How does an antibody grip a surface where greasy side chains, charged groups and exposed backbone lie side by side? That is the problem posed by this site on the toxin-activating lysine-acyltransferase from Ascidiaceihabitans sp., which spans loops, strands and helices. Covering nonpolar groups usually pays, but each polar group stripped of water needs a new partner.

Target sequence: MGTNKTDVPTSEEFTSTLGKASWLLAQSALHKNMPVSWIEPNIMAPLMFKQLRVFTRGNQPLAFLTWGYVSFAVSERLKHPDYQIALTDWRSGPDVAVVECVSPFVDGEQFKINFLKEVEQAKAARI

Starting antibody Fv: VH: EVQLVESGGGLVQPGGSLRLSCAASGFTLGRRKLHWVRQAPGKGLEWVAVIRFRGGLSAYADSVKGRFTISADTSKNTAYLQMNSLRAEDTAVYYCARMRRALDETSAYWGQGTLVTVSS VL: DIQMTQSPSSLSASVGDRVTITCRASQDKLVYVAWYQQKPGKAPKLLIYSASSDLSGVPSRFSGSGSGTDFTLTISSLQPEDFATYYCQQLHNDIWTFGQGTKVEIK

Predicted structure:
């Protein structure tokens, strides 16, 4: 039972972001043949937690990234290429881990690194 | 040091098979993409395939689709290109390659290549 | 799919010349274009990614420009070590697409 807020996206935020993420999957030779059933655990779940970010250039989505707040045990499991993230993994501990990065137009490592830099800067600013 | 080293090239007859290896060192292949690019003698660069190791996702150029399979063994930090039903036009130097973009810096890593010759 | 058309296919130039190589994409959906230099028997070397010219170990005489479907690599003052083949490259749909190459030769 969580004592924290019901901080979830509005219906418009949810469907708009889901649309952009789904469009990015369709633009990806690596992901376009994934089953629709992939979307719920990998896109919708983190989106409900507000743990999904879309990167844009102008009005065009370029990439999306999901992250979890994970335990050490979950972070170790995520290193395995075949591990499928579970709903409880997304908020299993204090550590930030990038889970998915879909970036069909540019190398996605820049988005991961920039995101993690922002996280470290936010931690330093909370003194 | 980041290094990519291809191996497994050689002479093979048309219709034959060959498996190339790309051993990575100085980084872990894990959640990263790796590409294969080939260059026929005296010709330009031609993209062949990409793998994303998480989930085992892959994509191929139309010219090799159905004949080539890209895979990886993360315990050996090595990617593979299985080439079947080889044709004369598959004769090329095969490179494995990775592009890394960190902040505003971009690096490209290429192996030295391994020669595949498909000839009677 | 995107096709990258590079021109000229070859050129002859003297040391000190300004050299311009162009690359045209078949569709206006490019976000980034890269340029590579390749010498005989060697793997390609990245020179330019997008509009950035400040990659490590790349001389300032190399610059890239362009937008939409038309992109240009410029060598402001050709040096003896610049005689090589140059390729443009685009990432789209998770795949890499290369131009046909431009061979730069000594006149």
């Amino acid at each position: 039972m969580g004592t924290n807020k019901t901080d979830v996206p509005t219906s418009e935020e949810f469907t708009s972001t889901l649309g952009k993420a789904s469009w990015l999957l369709a633009q990806s030779a690596l992901h376009k043949n994934m089953p629709v059933s992939w979307i719920e655990p990998n896109i919708m779940a983190p989106l409900m937690f507000k743990q999904l970010r879309v990167f844009t250039r102008g009005n065009q989505p370029l990439a999306f990234l999901t992250w979890g707040y994970v335990s050490f045990a979950v972070s170790e499991r995520l290193k395995h290429p075949d591990y499928q993230i579970a709903l409880t993994d997304w908020r299993s501990g204090p550590d930030v881990a990038v889970v998915e990065c879909v970036s069909p137009f540019v190398d996605g490592e820049q988005f991961k690194i920039n995101f993690l830099k922002e996280v470290e800067q936010a931690k330093a600013a909370r003194i | 040091e980041v290094q990519l080293v291809e191996s497994g090239g050689g002479l093979v007859q048309p219709g034959g098979s060959l498996r190339l290896s790309c051993a990575a060192s100085g980084f872990t292949l894990g959640r990263r993409k790796l590409h294969w690019v080939r260059q026929a003698p005296g010709k330009g660069l031609e993209w062949v395939a990409v793998i994303r190791f998480r989930g085992g996702l892959s994509a191929y150029a139309d010219s090799v689709k159905g004949r080539f399979t890209i895979s990886a063994d993360t315990s050996k930090n090595t990617a593979y290109l299985q080439m079947n039903s080889l044709r004369a036009e598959d004769t090329a130097v095969y490179y494995c390659a990775r592009m890394r973009r960190a902040l505003d810096e971009t690096s490209a890593y290429w192996g030295q290549g391994t020669l595949v010759t498909v000839s009677s | 799919d995107i096709q990258m058309t590079q021109s000229p296919s070859s050129l002859s130039a003297s040391v000190g010349d300004r050299v311009t190589i162009t690359c045209r994409a078949s569709q206006d959906k490019l976000v980034y274009v890269a340029w590579y230099q390749q010498k005989p028997g060697k793997a390609p070397k990245l020179l330019i990614y997008s509009a950035s010219s400040d990659l490590s170990g790349v001389p300032s005489r190399f610059s890239g420009s362009g937008s939409g479907t038309d992109f240009t690599l410029t060598i402001s003052s050709l040096q003896p070590e610049d005689f090589a083949t140059y390729y443009c490259q685009q990432l789209h749909n998770d795949i890499w697409t290369f131009g046909q190459g431009t061979k730069v030769e000594i006149k």

All structures and binding outcomes here are computational estimates, and none has been measured. Residues are numbered sequentially along each chain, without an antibody numbering scheme. Each design is compared with the parent sequence, meaning the best one so far.

## Design 1: light-chain 93

What does light-chain N93R do in CDR-L3?

Result: It is favored by the calculation and is carried forward. The asparagine makes backbone-to-backbone hydrogen bonds with target A29 and P104. Arginine keeps both, while also lying against target Q27 and hydrogen bonding to it. Its longer reach probably explains the gain.

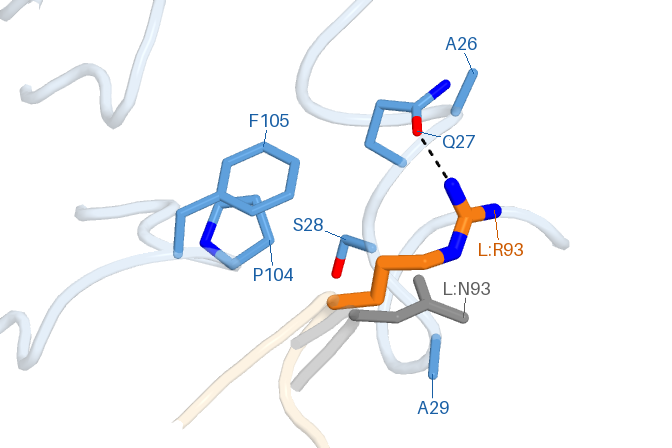
Light-chain N93R near target Q27, A29 and P104, with the old side chain gray, the new one orange and target residues blue. Only one of the repeated predictions is pictured each time, with dashes for its possible hydrogen bonds; some don't hold up in repeat predictions, and the text doesn't count them.

## Design 2: heavy-chain 54

What follows from reversing a CDR-H2 charge with heavy-chain R54D?

Result: The mutation underperforms in silico. Arginine forms a salt bridge with target E100 and hydrogen bonds to the backbone of target Y83 and V99. Aspartate gives these up, rests against target P81 and brings negative charge close to E100. Repulsion and lost bonds likely outweigh the salt bridges gained elsewhere.

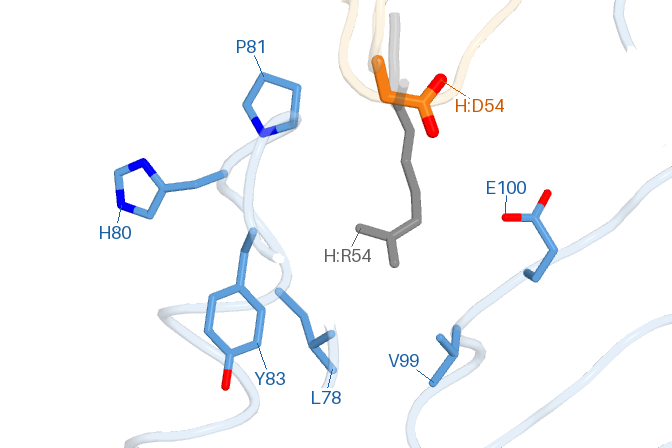
Heavy-chain R54D beside target P81, Y83, V99 and E100.

## Design 3: light-chain 94

How does light-chain D94T fare in CDR-L3?

Result: It is strongly disfavored by the calculation. Aspartate nestles among target S28, L30 and P104, hydrogen bonding to S28 and, through its backbone, to P104. The threonine variant cannot be placed reliably, so its contacts are unknown. A neutral, branched side chain may fit this niche poorly.

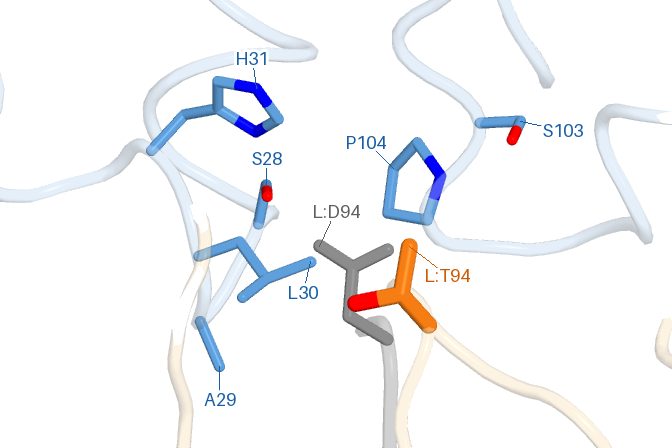
Light-chain D94T laid onto the parent's pose, near target S28, L30 and P104.

## Design 4: three loops

What happens when heavy-chain K33R and R98H join light-chain Y32F?

Result: The calculation finds little difference, and the parent sequence stays. In CDR-H1, the new arginine turns glancing contacts into packing on target L30 and a hydrogen bond to the backbone of target C101. In CDR-H3, histidine loses a faint contact with target E109. In CDR-L1, the aromatic contact shifts from target V106 to D107. These changes may cancel, or each may matter little.

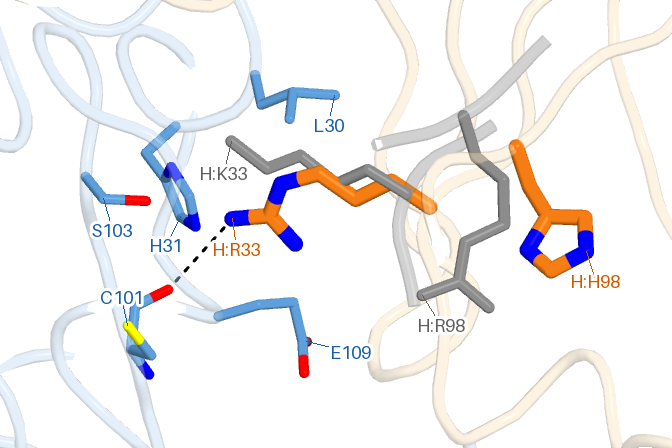
Heavy-chain K33R and R98H with target L30, C101, S103 and E109.

## Design 5: CDR-H2 and CDR-L3

What is the effect of heavy-chain R54Y and L57Y with light-chain H92T?

Result: The trio underperforms badly in silico. In the parent, heavy-chain R54 pairs with target E100, heavy-chain L57 covers target L30, H31 and M34, and light-chain H92 leans on target F105. No dependable model of the new complex emerges, and no single mutation can be blamed.

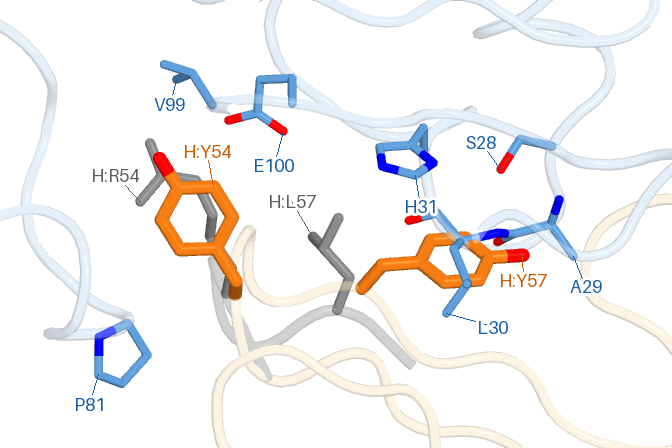
Heavy-chain R54Y and L57Y superimposed on the parent's pose, near target L30, H31 and E100.

## Design 6: light-chain 94 again

How does the charge reversal light-chain D94R compare?

Result: The calculation heavily disfavors it. As with threonine, the predicted placement is too uncertain to read contacts from. With two very different replacements faring poorly, aspartate's compact shape and hydrogen bond to target S28 seem to matter.

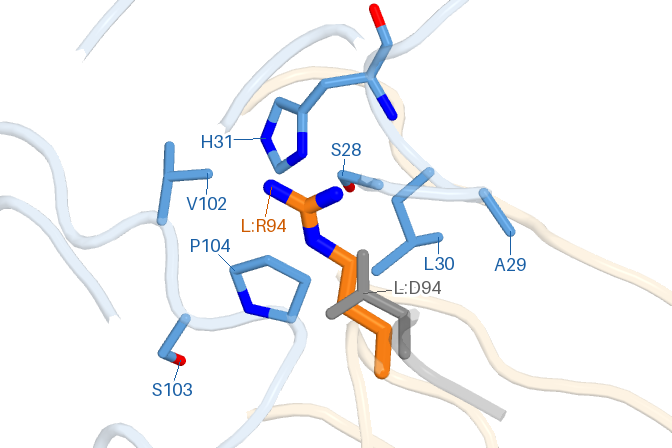
Light-chain D94R laid onto the parent's pose, beside target S28, L30 and P104.

## Design 7: heavy-chain 103

What does an aromatic ring do in CDR-H3, through heavy-chain L103Y?

Result: It performs about level with the parent sequence in silico and is not kept. Leucine only grazes target K117, whereas tyrosine lies against it. That extra contact with a flexible lysine apparently adds little.

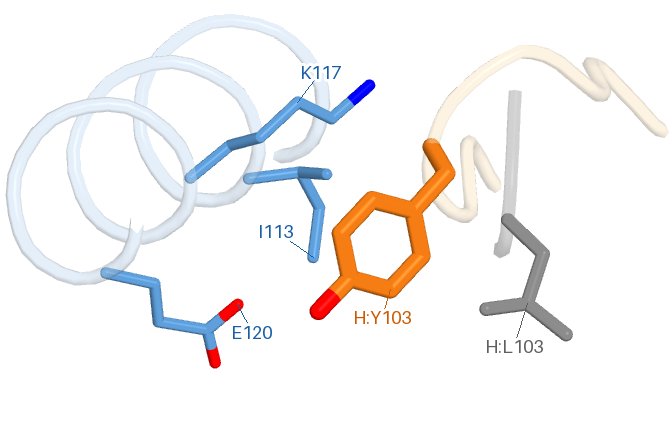
Heavy-chain L103Y with target I113, K117 and E120.

## Design 8: light-chain 91

What does the same exchange do in CDR-L3, as light-chain L91Y?

Result: This design outperforms the parent sequence in silico and replaces it. Leucine touches target F105 and V106. Tyrosine extends along the target loop from P104 to D107 and hydrogen bonds to the backbone of target S103. A broad ring with a polar tip seems well suited to a loop offering both nonpolar surface and exposed backbone. Heavy-chain R98 also gains a salt bridge with target E109, which may contribute.

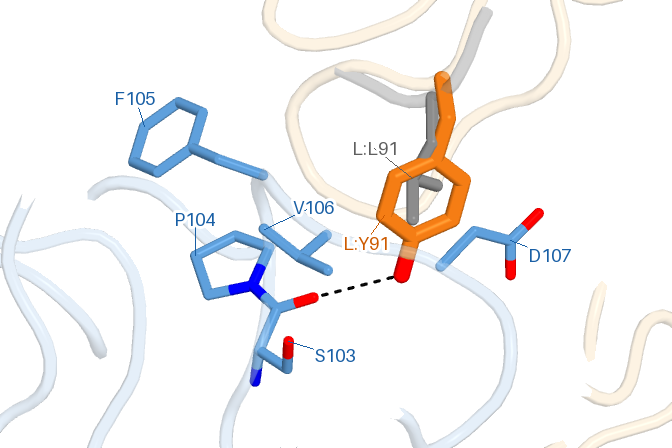
Light-chain L91Y alongside target S103 through D107.

## Design 9: heavy-chain 57

How does adding a charge to CDR-H2 with heavy-chain L57R play out?

Result: It is disfavored by a wide margin in the calculation. Arginine touches the same target residues as leucine (L30, H31 and M34), and heavy-chain L103 loses contact with target N114. The contacts do not readily explain so large a drop, though burying a charge on a mostly nonpolar patch could be costly.

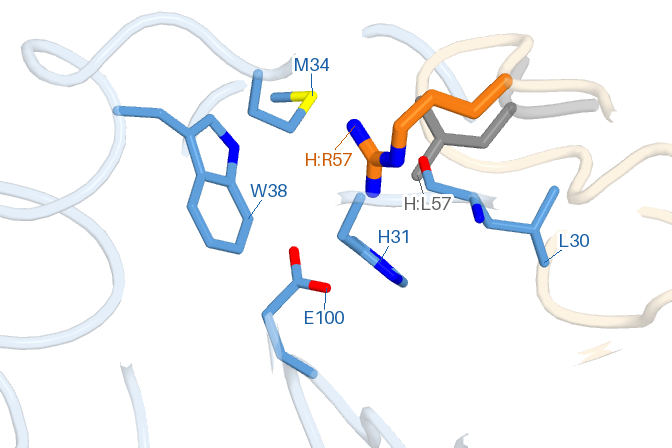
Heavy-chain L57R near target L30, H31 and M34.

## Design 10: CDR-H3 and CDR-L1

What comes of combining heavy-chain A102G and L103S with light-chain L30I?

Result: The combination greatly underperforms in silico. In the parent, heavy-chain A102 brushes target I113, N114 and K117, heavy-chain L103 rests on N114, and light-chain L30 skims target R57. None of the replacements holds a consistent contact, and heavy-chain M99 and R100 lose packing too. CDR-H3 may be loosening from the target helix, but this design cannot separate the three effects.

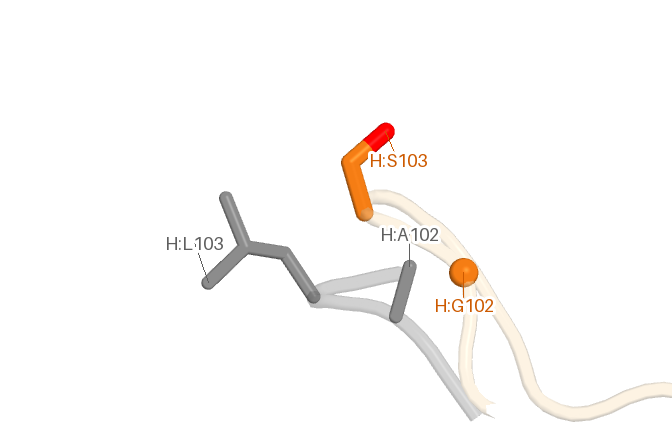
Heavy-chain A102G and L103S, with the old binder laid onto the new pose and no target residue close enough to draw.

## Design 11: three CDR positions

How do heavy-chain R101Y and light-chain Y32D and I95L fare together?

Result: They are disfavored by the calculation. In CDR-H3, tyrosine lies against target D107, E109 and Q110 but lacks arginine's hydrogen bonds to Q110 and the G108 backbone. Light-chain D32 scarcely reaches target V106, while light-chain L95 preserves the contact with target A29. Either of the first two changes could plausibly account for the decline.

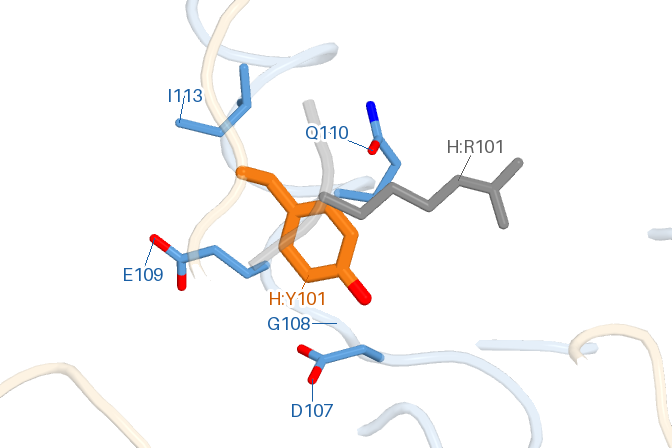
Heavy-chain R101Y with target D107, G108, E109 and Q110.

## Design 12: heavy-chain 103 again

What does heavy-chain L103S do alone?

Result: It sharply underperforms in silico. Serine trades packing on target N114 for a hydrogen bond to target K117. Nearby, heavy-chain R98 loses its salt bridge with target E109, and heavy-chain M99 leaves target G108. This mutation could therefore suffice to explain Design 10. Since tyrosine is tolerated here, bulk may help keep the loop seated.

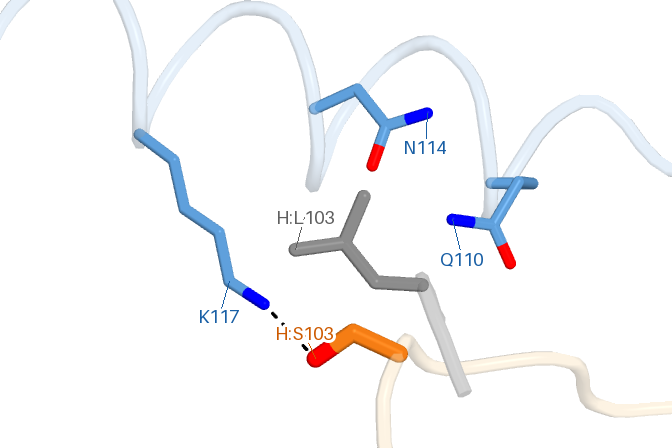
Heavy-chain L103S near target Q110, N114 and K117.

## Design 13: CDR-H1 and CDR-H2

What happens with heavy-chain G30S, R52K and R54K?

Result: The set is favored by the calculation and becomes the parent sequence. Heavy-chain S30 lightly touches target K79 and P81, where glycine has no stable contact. Heavy-chain K52 retains arginine's contacts with target L30, H31 and E100, adding a hydrogen bond to the backbone of target C101. Heavy-chain K54 gives up a salt bridge and a hydrogen bond but lies against target V99 and E100. Slimmer cations may fit better around E100, although the credit cannot be assigned to one mutation.

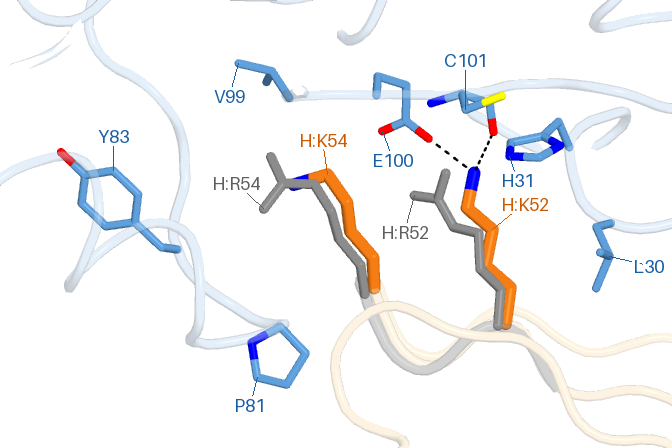
Heavy-chain R52K and R54K with target H31, V99, E100 and C101.

## Design 14: both chains

What is the outcome of heavy-chain K54V and R101T with light-chain Y32D?

Result: The calculation strongly disfavors this design. Valine removes a positive charge and makes only marginal contact with target P81 and E100. Threonine meets target E109 and I113 but drops the hydrogen bonds to G108 and Q110. Aspartate loses hold of target V106. The losses probably add up, though their shares are unknown.

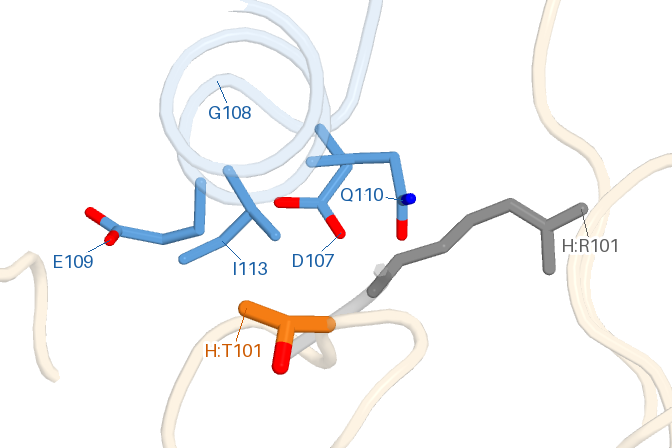
Heavy-chain R101T beside target G108, E109, Q110 and I113.

## What the predictions favor

The best design overall carries light-chain L91Y and N93R with heavy-chain G30S, R52K and R54K. It far outperforms the starting antibody in silico, and its interface is predicted with confidence.

Final sequence: VH: EVQLVESGGGLVQPGGSLRLSCAASGFTLSRRKLHWVRQAPGKGLEWVAVIKFKGGLSAYADSVKGRFTISADTSKNTAYLQMNSLRAEDTAVYYCARMRRALDETSAYWGQGTLVTVSS VL: DIQMTQSPSSLSASVGDRVTITCRASQDKLVYVAWYQQKPGKAPKLLIYSASSDLSGVPSRFSGSGSGTDFTLTISSLQPEDFATYYCQQYHRDIWTFGQGTKVEIK

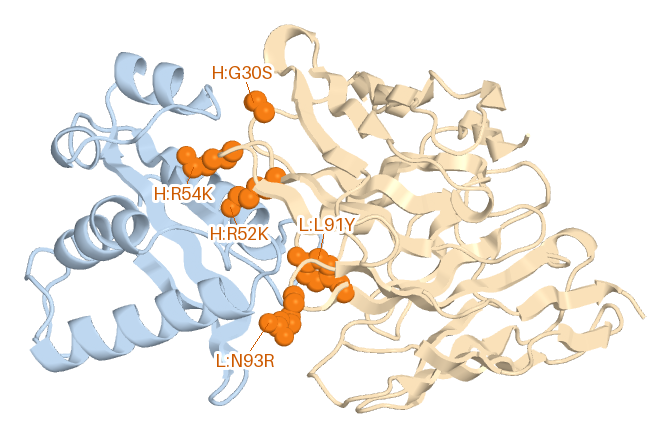
The whole final complex, with the target pale blue, the binder pale orange and side chains that differ from the start as orange spheres.

In the light chain, the predictions favor a CDR-L3 that combines packing with hydrogen bonds: tyrosine at 91 along target S103 to D107, arginine at 93 reaching target Q27, and aspartate at 94 beside target S28. An aromatic at light-chain 32 also looks useful, though it is only ever changed alongside other positions.

In the heavy chain, they favor positive side chains at 52 and 54 near target E100, leucine at 57 against target L30 and M34, and a bulky residue at 103 by the target helix. Combined mutations tentatively support keeping heavy-chain R101 for its bonds to target G108 and Q110.

The changes to avoid are an acid at heavy-chain 54, arginine at heavy-chain 57, serine at heavy-chain 103, and threonine or arginine in place of light-chain D94.